# Substitutions in a nanobody against the toxin RelE

The surface this nanobody covers lies mostly near the N-terminus of RelE, a bacterial addiction module toxin. It takes in the first strand and the helices that follow, along with a lysine from a later strand, and it mixes aliphatic side chains with polar and charged groups. We have no binding measurements, so every structure and outcome here comes from a computational prediction.

The target sequence is: MSYKVITLSYFDKQAKRLVKKYPSLKQELISLIESLQNNPTQGVGIGNNCFKIRIAIASKGKGKRGGARIISHVHIDKEKVYLLSMYDKAEQENISDLQIKALLNLIH

The starting nanobody is: QVQLVESGGGLVQPRGSLRLSCAASGFTSSIQYMSWYRQAPGKEREMVSTIIVDSGSTNYSDSVKGRFTISRDNAKNTVYLHMNSLKPEDTAVYYCNAKWGFLRPWGQGTQVTVSS

Predicted structure:
């Protein structure tokens, strides 16, 4: 079974900014998207079939703790994984339930 | 690495037809949509047509609607642009583009020349 990974415009904007700042993230994102096709429920569940995925920023040196977070949504019936948001943990502590629900409303 | 390669361009007479191909290779995850763009000398690059890979839904610019058809061969990971009723103003370099995750890779382009 293979899921299709879809990135929202909101995610794309965040990812492009972070990849420009931390070029090592480009390959990490490509690899993550490849793996999500066969392992769609990676990360820690945060409700609404959403997951928080931790990704290292190798150019920061310290591995996972100083890395980025990706918020995903898994739609089992359609076999799709949506990437909703990406943020640097150092710049943003968390993402609110209200923000997640707003992003989920963009999926149709 | 990921690659989009256009082919099928050439010299054609007005009211003629041409089929462009865009072969995709090296993609390690699904492509969301693929598009044809074109750029005539002295003009900005403009969208011609888009196909949504999952649904097969298509979209066309007004300038080509009814004359051009975009299609995709899923088995060959190739997108086509069938161009009919060609006009001199269709003369341009035609580029293939894909939405792949947060990335938008481009092909190198293929020249289409419609001679008067």
């Amino acid at each position: 079974m293979s899921y299709k990974v879809i990135t929202l415009s909101y995610f794309d904007k965040q990812a492009k900014r972070l990849v420009k700042k931390y070029p090592s993230l480009k390959q990490e994102l490509i690899s993550l998207i490849e793996s999500l096709q066969n392992n769609p429920t990676q990360g820690v569940g945060i409700g609404n079939n959403c997951f928080k995925i931790r990704i290292a920023i190798a150019s920061k040196g310290k591995g996972k703790r100083g890395g980025a977070r990706i918020i995903s949504h898994v739609h089992i019936d359609k076999e799709k994984v949506y990437l909703l948001s990406m943020y640097d943990k150092a710049e943003q502590e968390n993402i609110s339930d209200l923000q997640i629900k707003a992003l989920l409303n963009l999926i149709h | 690495q990921v690659q989009l390669v256009e082919s099928g361009g050439g010299l054609v007479q007005p009211r003629g037809s041409l089929r462009l191909s865009c072969a995709a290779s090296g993609f390690t995850s699904s492509i969301q949509y693929m598009s044809w763009y074109r750029q005539a000398p002295g003009k900005e690059r403009e969208m011609v047509s888009t196909i949504i890979v999952d649904s097969g839904s298509t979209n066309y610019s007004d300038s080509v609607k009814g004359r051009f058809t975009i299609s995709r061969d899923n088995a060959k990971n190739t997108v086509y642009l069938h161009m009919n009723s060609l006009k001199p103003e269709d003369t341009a370099v035609y580029y293939c583009n894909a939405k792949w995750g947060f990335l938008r890779p481009w092909g190198q382009g293929t020249q289409v020349t419609v001679s008067s």

Numbering runs sequentially along each chain and follows no antibody scheme. In the starting model, the binder's CDR1 lies across the target's K4, I6, T7, E34 and Q37, while D54 in CDR2 pairs with the target's K4 and K80. CDR3 reaches from the target's T7 onto the helices. Each step makes one substitution in the template, meaning the best design so far, and is judged against it.

## Step 1: F102Y

For F102Y, the predicted result is a large loss of binding relative to the template. The binder's F102, in CDR3, lies among the target's A15, V19 and L29 and also touches D12 and K26. Tyrosine adds only a hydroxyl, yet the variant has no reliable pose. Possibly that hydroxyl points into a nonpolar spot where it finds no partner.

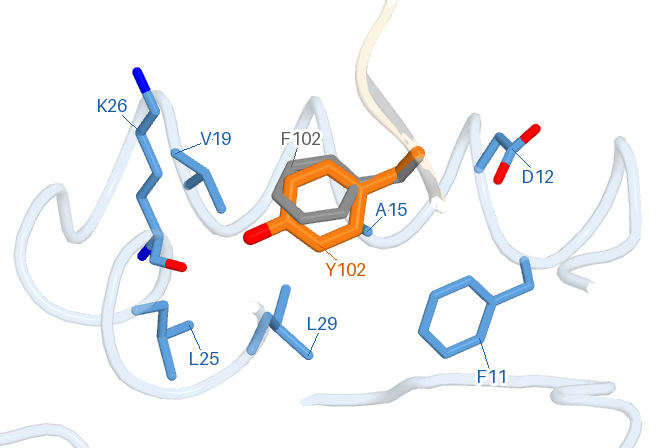
F102Y laid onto the template's pose near the target's A15, V19 and L29, with the old side chain gray, the new one orange and target residues blue. Throughout, dashed lines are the polar contacts of just the one model drawn; a bond that most other predictions lack is treated as absent in the text.

## Step 2: Q32L

The Q32L variant is predicted to bind the target less well. In CDR1, Q32 rests against the target's I6 and hydrogen-bonds to both the backbone and side chain of T7. Leucine keeps the I6 contact but cannot make those bonds. The binder's D54 gains some packing against the target's K4, apparently too little to compensate.

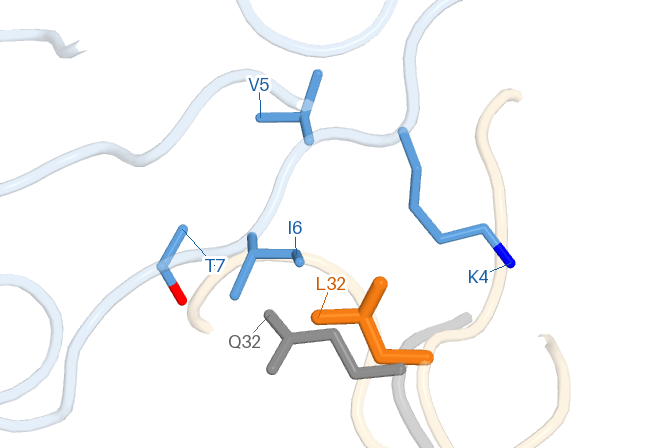
Q32L beside the target's V5, I6 and T7.

## Step 3: F102D

In this model, F102D appears to leave the binder much worse at binding. The ring that lay against the target's A15, V19 and L29 gives way to a short carboxylate, and no dependable complex emerges. I would suspect both the lost packing and the cost of putting a negative charge near the target's D12.

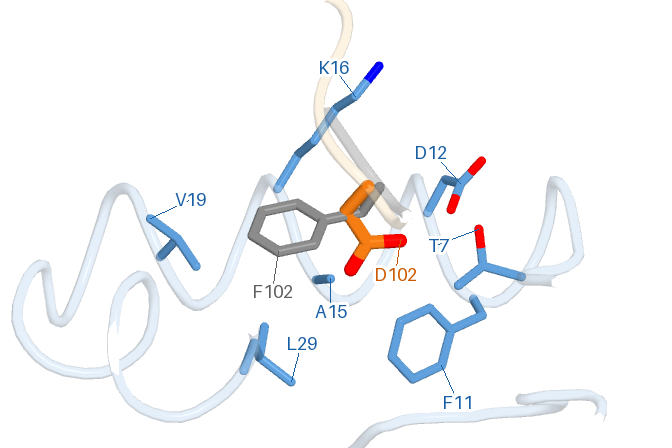
F102D superposed on the template's pose, with the target's D12, A15, V19 and L29.

## Step 4: Q32S

The computed outcome of Q32S for engagement of the target is a large loss. The model cannot place this variant with confidence. Serine can form hydrogen bonds, but it is probably too short to reach the target's T7 or cover I6 as glutamine does. Leucine, which fares less badly, at least keeps the packing.

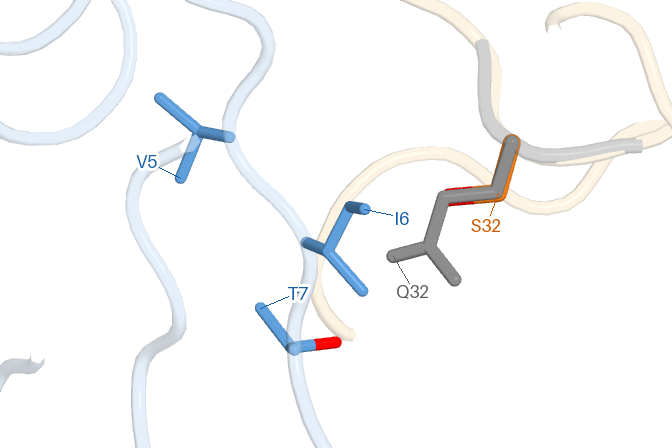
Q32S overlaid on the template's pose next to the target's I6 and T7.

## Step 5: K99M

Against the template, K99M loses heavily on predicted affinity. K99, in CDR3, donates a hydrogen bond to the target's T7 and forms a salt bridge with D12. Methionine has a similar shape but no charged amino group, and the binding mode becomes uncertain. That points to the lysine's tip as the part that matters.

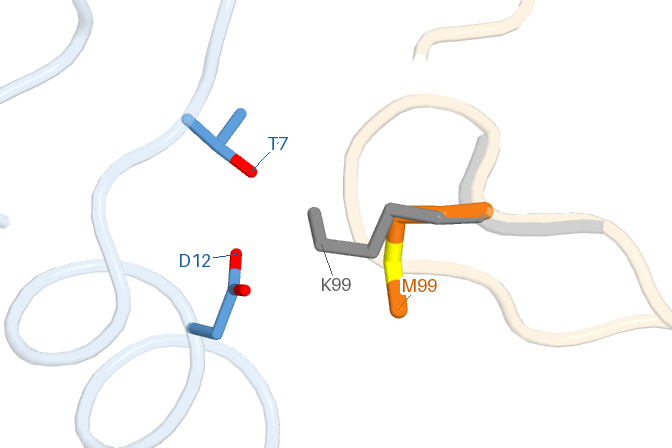
K99M set in the template's pose, with the target's T7 and D12.

## Step 6: W100E

W100E has a marked consequence for modelled complex formation: a large loss. The indole of W100, also in CDR3, lies against the target's I30. Glutamate offers that aliphatic side chain a charge and much less nonpolar surface, which may be why no convincing pose is found.

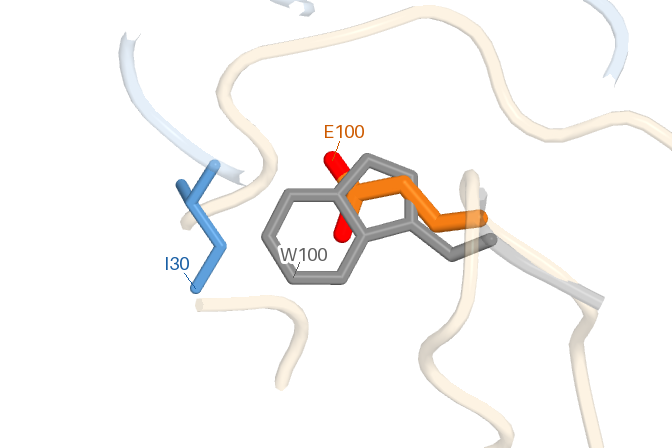
W100E laid onto the template's pose beside the target's I30.

## Step 7: F102V

With F102V, predicted binding falls far below that of the template, and the docking is unreliable. Valine keeps the position hydrophobic, but it is short and branches close to the backbone. It presumably cannot span the target's helical surface from D12 to L29 as the phenyl ring does.

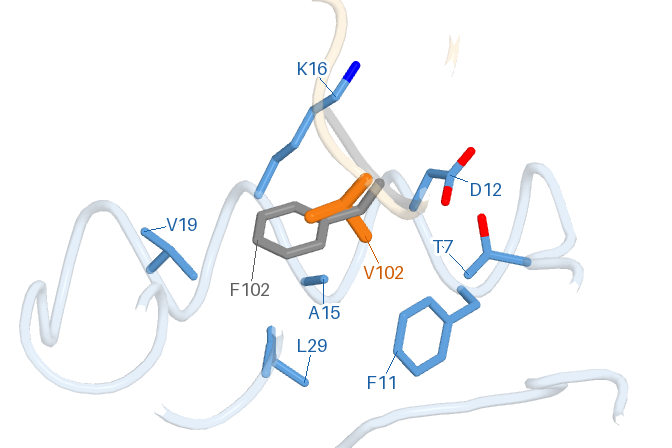
F102V overlaid on the template's pose among the target's D12, A15, V19 and L29.

## Step 8: W100L

The W100L variant is expected to bind much more weakly. Leucine ought to be a reasonable partner for the target's I30, yet the model settles on no trustworthy arrangement. The tryptophan's contact with I30 hardly explains so large an effect. Its broad ring may also help support the CDR3 loop.

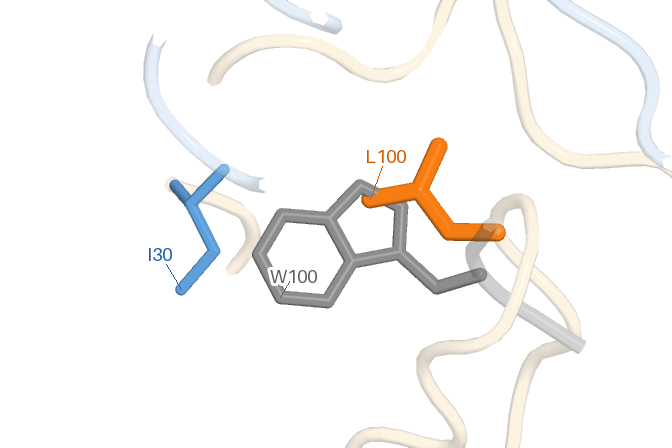
W100L with the target's I30.

## Step 9: F102P

F102P appears, in the model, to leave the binder far poorer at holding the target. Proline removes the aromatic ring from the target's A15, V19 and L29 and constrains the CDR3 backbone. Either change could account for the lack of a credible pose, and this variant does not separate them.

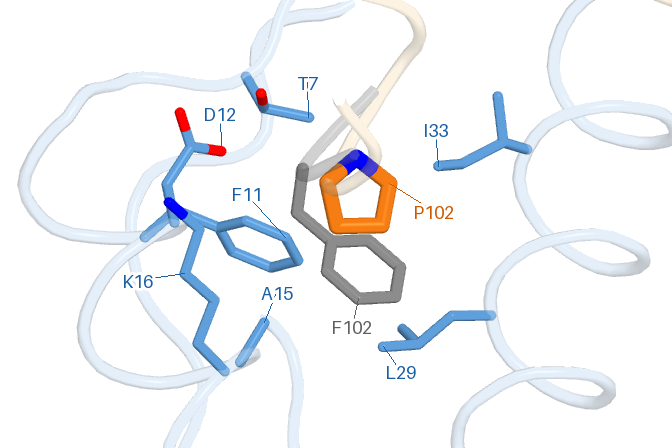
F102P superposed on the template's pose near the target's D12, A15 and L29.

## Step 10: K99Y

The predicted effect of K99Y on target engagement is a steep drop, with no well-defined complex. Tyrosine could in principle hydrogen-bond to the target's T7, but it cannot replace the salt bridge to D12. Together with the methionine result, this suggests a need for positive charge here.

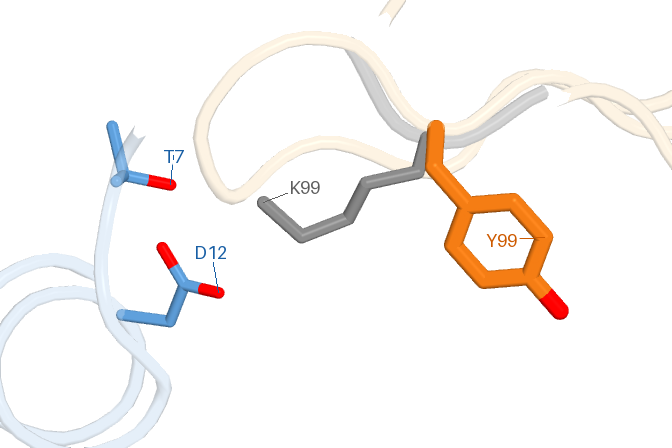
K99Y placed in the template's pose by the target's T7 and D12.

## Step 11: G101N

Against the template, G101N wins on predicted affinity. G101, in CDR3, hydrogen-bonds through its backbone to the target's T7. Asparagine keeps that bond and adds packing against the target's I33, so it seems to fill space that glycine leaves empty. The binder's L103 loses its contact with the target's I30, but the balance is favorable, and G101N is carried forward in the template.

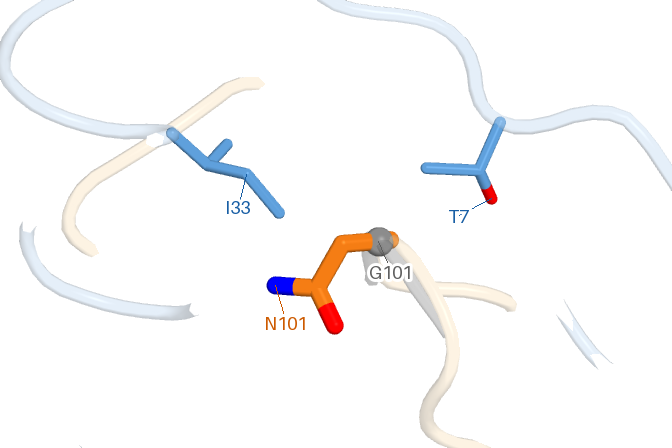
G101N with the target's T7 and I33.

## Step 12: S29T

The consequence of S29T for modelled complex formation is a loss. In the current template, S29 of CDR1 only grazes the target's I33 and Q37, whereas threonine packs against both and against E34. The binder's T28 gains a hydrogen bond to the target's E34, and K99 gains one to the T7 backbone.

However, T28 gives up its backbone bond to the target's Q37, and W100 comes away from I30. My reading is that the extra methyl shifts the binder, trading established contacts for less useful ones.

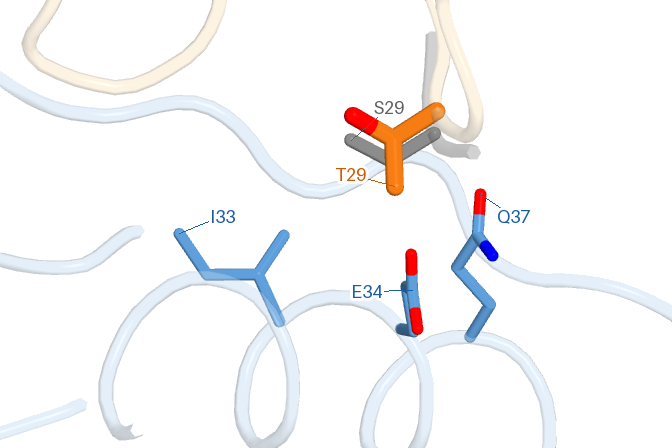
S29T alongside the target's I33, E34 and Q37.

## Step 13: F102W

For F102W, the computed result is a gain in binding over the template. Tryptophan keeps phenylalanine's contacts with the target's D12, A15, V19, K26 and L29, and extends to K16, I30 and I33. The binder's L103 no longer touches the target's K26.

The larger ring system probably covers the helical surface more completely. Tyrosine's poor showing suggests that shape and the placement of polar atoms matter as well as size. The template now carries both G101N and F102W.

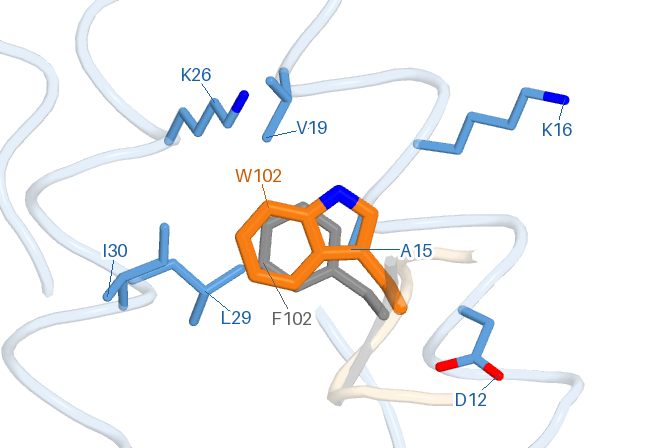
F102W among the target's A15, K16, V19, K26, L29 and I30.

## Step 14: Q32H

The Q32H variant is predicted to bind more weakly than the template. In this template, Q32 packs on the target's I6 and hydrogen-bonds to the backbone of T7. Histidine keeps the packing and loses the bond, although the binder's S30 picks up a backbone hydrogen bond to the target's Q37. The ring presumably cannot present its polar atoms where the flexible glutamine does.

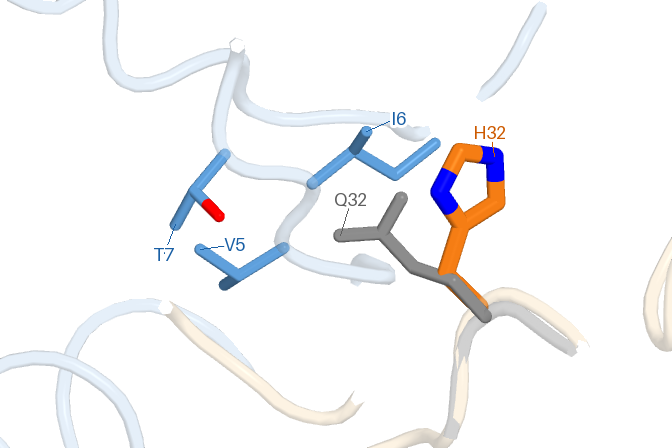
Q32H next to the target's V5, I6 and T7.

## Step 15: S29R

In the model, S29R leaves the binder much worse at binding, and its position on the target is uncertain. Serine makes only glancing contact with the target's I33 and Q37, so there is little direct interaction to lose. More likely, the long, charged arginine is hard to accommodate.

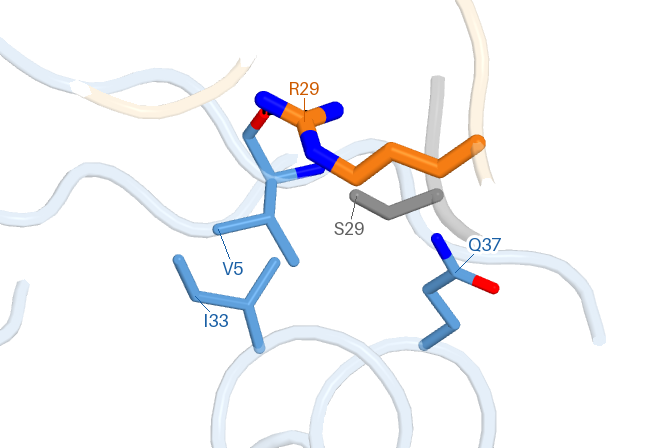
S29R near the target's V5, I33 and Q37.

## Step 16: T28I

The computed outcome of T28I for engagement is a large loss, with no secure pose. T28, in CDR1, packs against the target's E34 and bonds to Q37 through its backbone. Isoleucine could in principle keep a backbone bond, so the trouble may lie in putting a larger, wholly nonpolar group beside the E34 carboxylate.

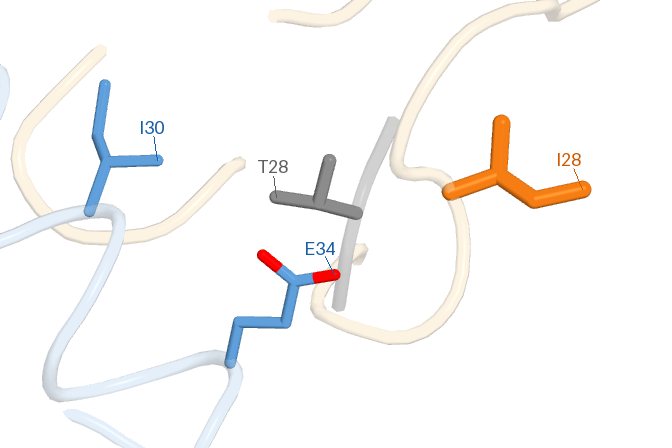
T28I laid onto the template's pose by the target's I30 and E34.

## Step 17: D54W

Against the template, D54W loses badly on predicted affinity. D54, in CDR2, forms salt bridges with the target's K4 and K80. Tryptophan packs against both lysines and I6, and the binder's T28 gains a hydrogen bond to the target's E34. Even so, packing appears to be a poor replacement for pairing those charges.

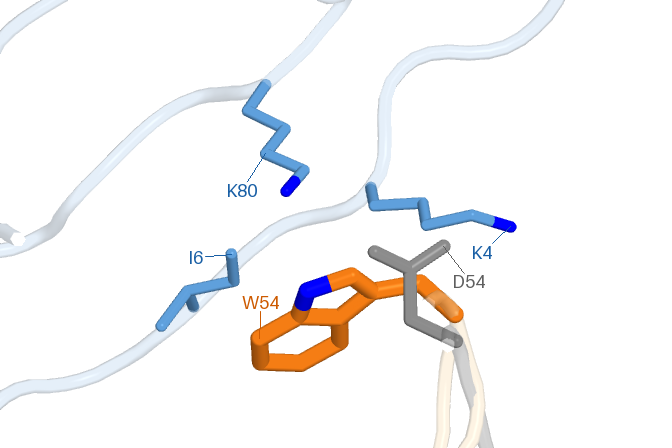
D54W with the target's K4, I6 and K80.

## Step 18: S29D

S29D brings a large loss in modelled complex formation. Where serine brushes the target's I33 and Q37, aspartate brushes K4 and Q37 without forming a salt bridge. The neighboring T28 loses both its packing on the target's E34 and its backbone bond to Q37, while W102 gains contact with the target's F11. As with threonine, the cost seems to come from disturbing nearby contacts.

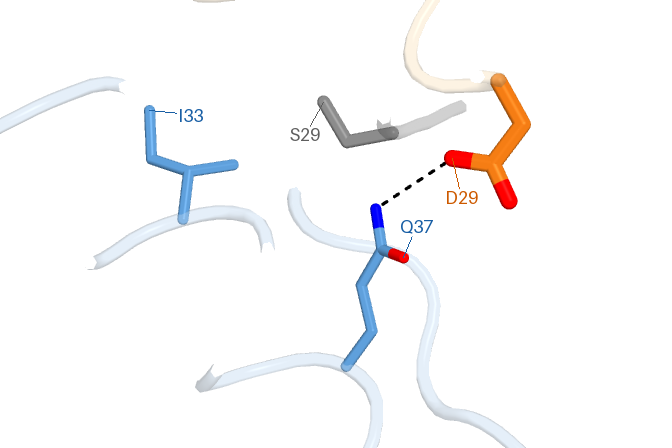
S29D beside the target's I33 and Q37.

## Step 19: N101P

For N101P, predicted binding is far weaker than the template's, and no reliable complex is obtained. N101 packs on the target's I33 and hydrogen-bonds to T7 through its backbone, as glycine did. Proline has no amide hydrogen and restricts the loop's geometry, so it may well break that bond or misplace the flanking tryptophans.

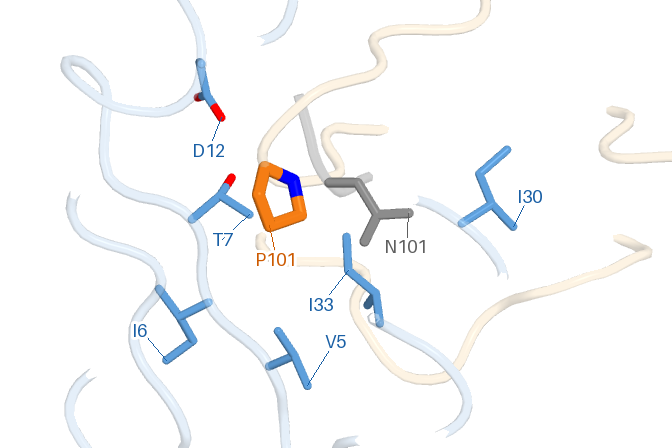
N101P superposed on the template's pose, with the target's T7, I30 and I33.

## The resulting design

The best design carries G101N and F102W. It is predicted to bind far better than the starting nanobody, although confidence in its modelled interface is only moderate.

Its sequence is: QVQLVESGGGLVQPRGSLRLSCAASGFTSSIQYMSWYRQAPGKEREMVSTIIVDSGSTNYSDSVKGRFTISRDNAKNTVYLHMNSLKPEDTAVYYCNAKWNWLRPWGQGTQVTVSS

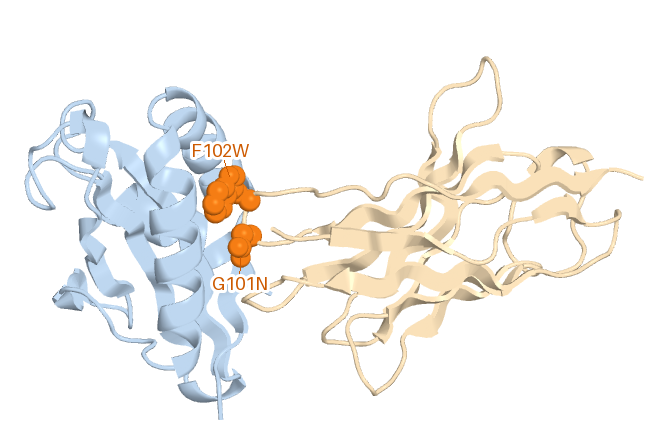
The whole final complex, with the target pale blue, the binder pale orange and the G101N and F102W side chains as orange spheres.

## What this target wants from a binder

The predictions favor a large aromatic side chain at binder position 102, spread over the target's helices around A15, V19 and L29. Tryptophan does best, followed by phenylalanine, while tyrosine, valine, aspartate and proline all fare badly. They also favor tryptophan at 100, against the target's I30, and asparagine at 101, which reaches I33 while preserving the backbone bond to T7.

Around that core, the model prefers specific polar partners. Binder K99 pairs with the target's D12 and T7, D54 with K4 and K80, and Q32 lies on I6 while bonding to the T7 backbone. Near the target's E34 and Q37, small hydroxyl-bearing residues are preferred, with threonine at binder position 28 and serine at 29.

On this evidence, avoid removing the paired charges, shrinking the aromatics, putting proline at 101 or 102, or adding bulk or charge at 29. Extra packing is predicted to help where the hydrogen bonds and salt bridges around it largely survive.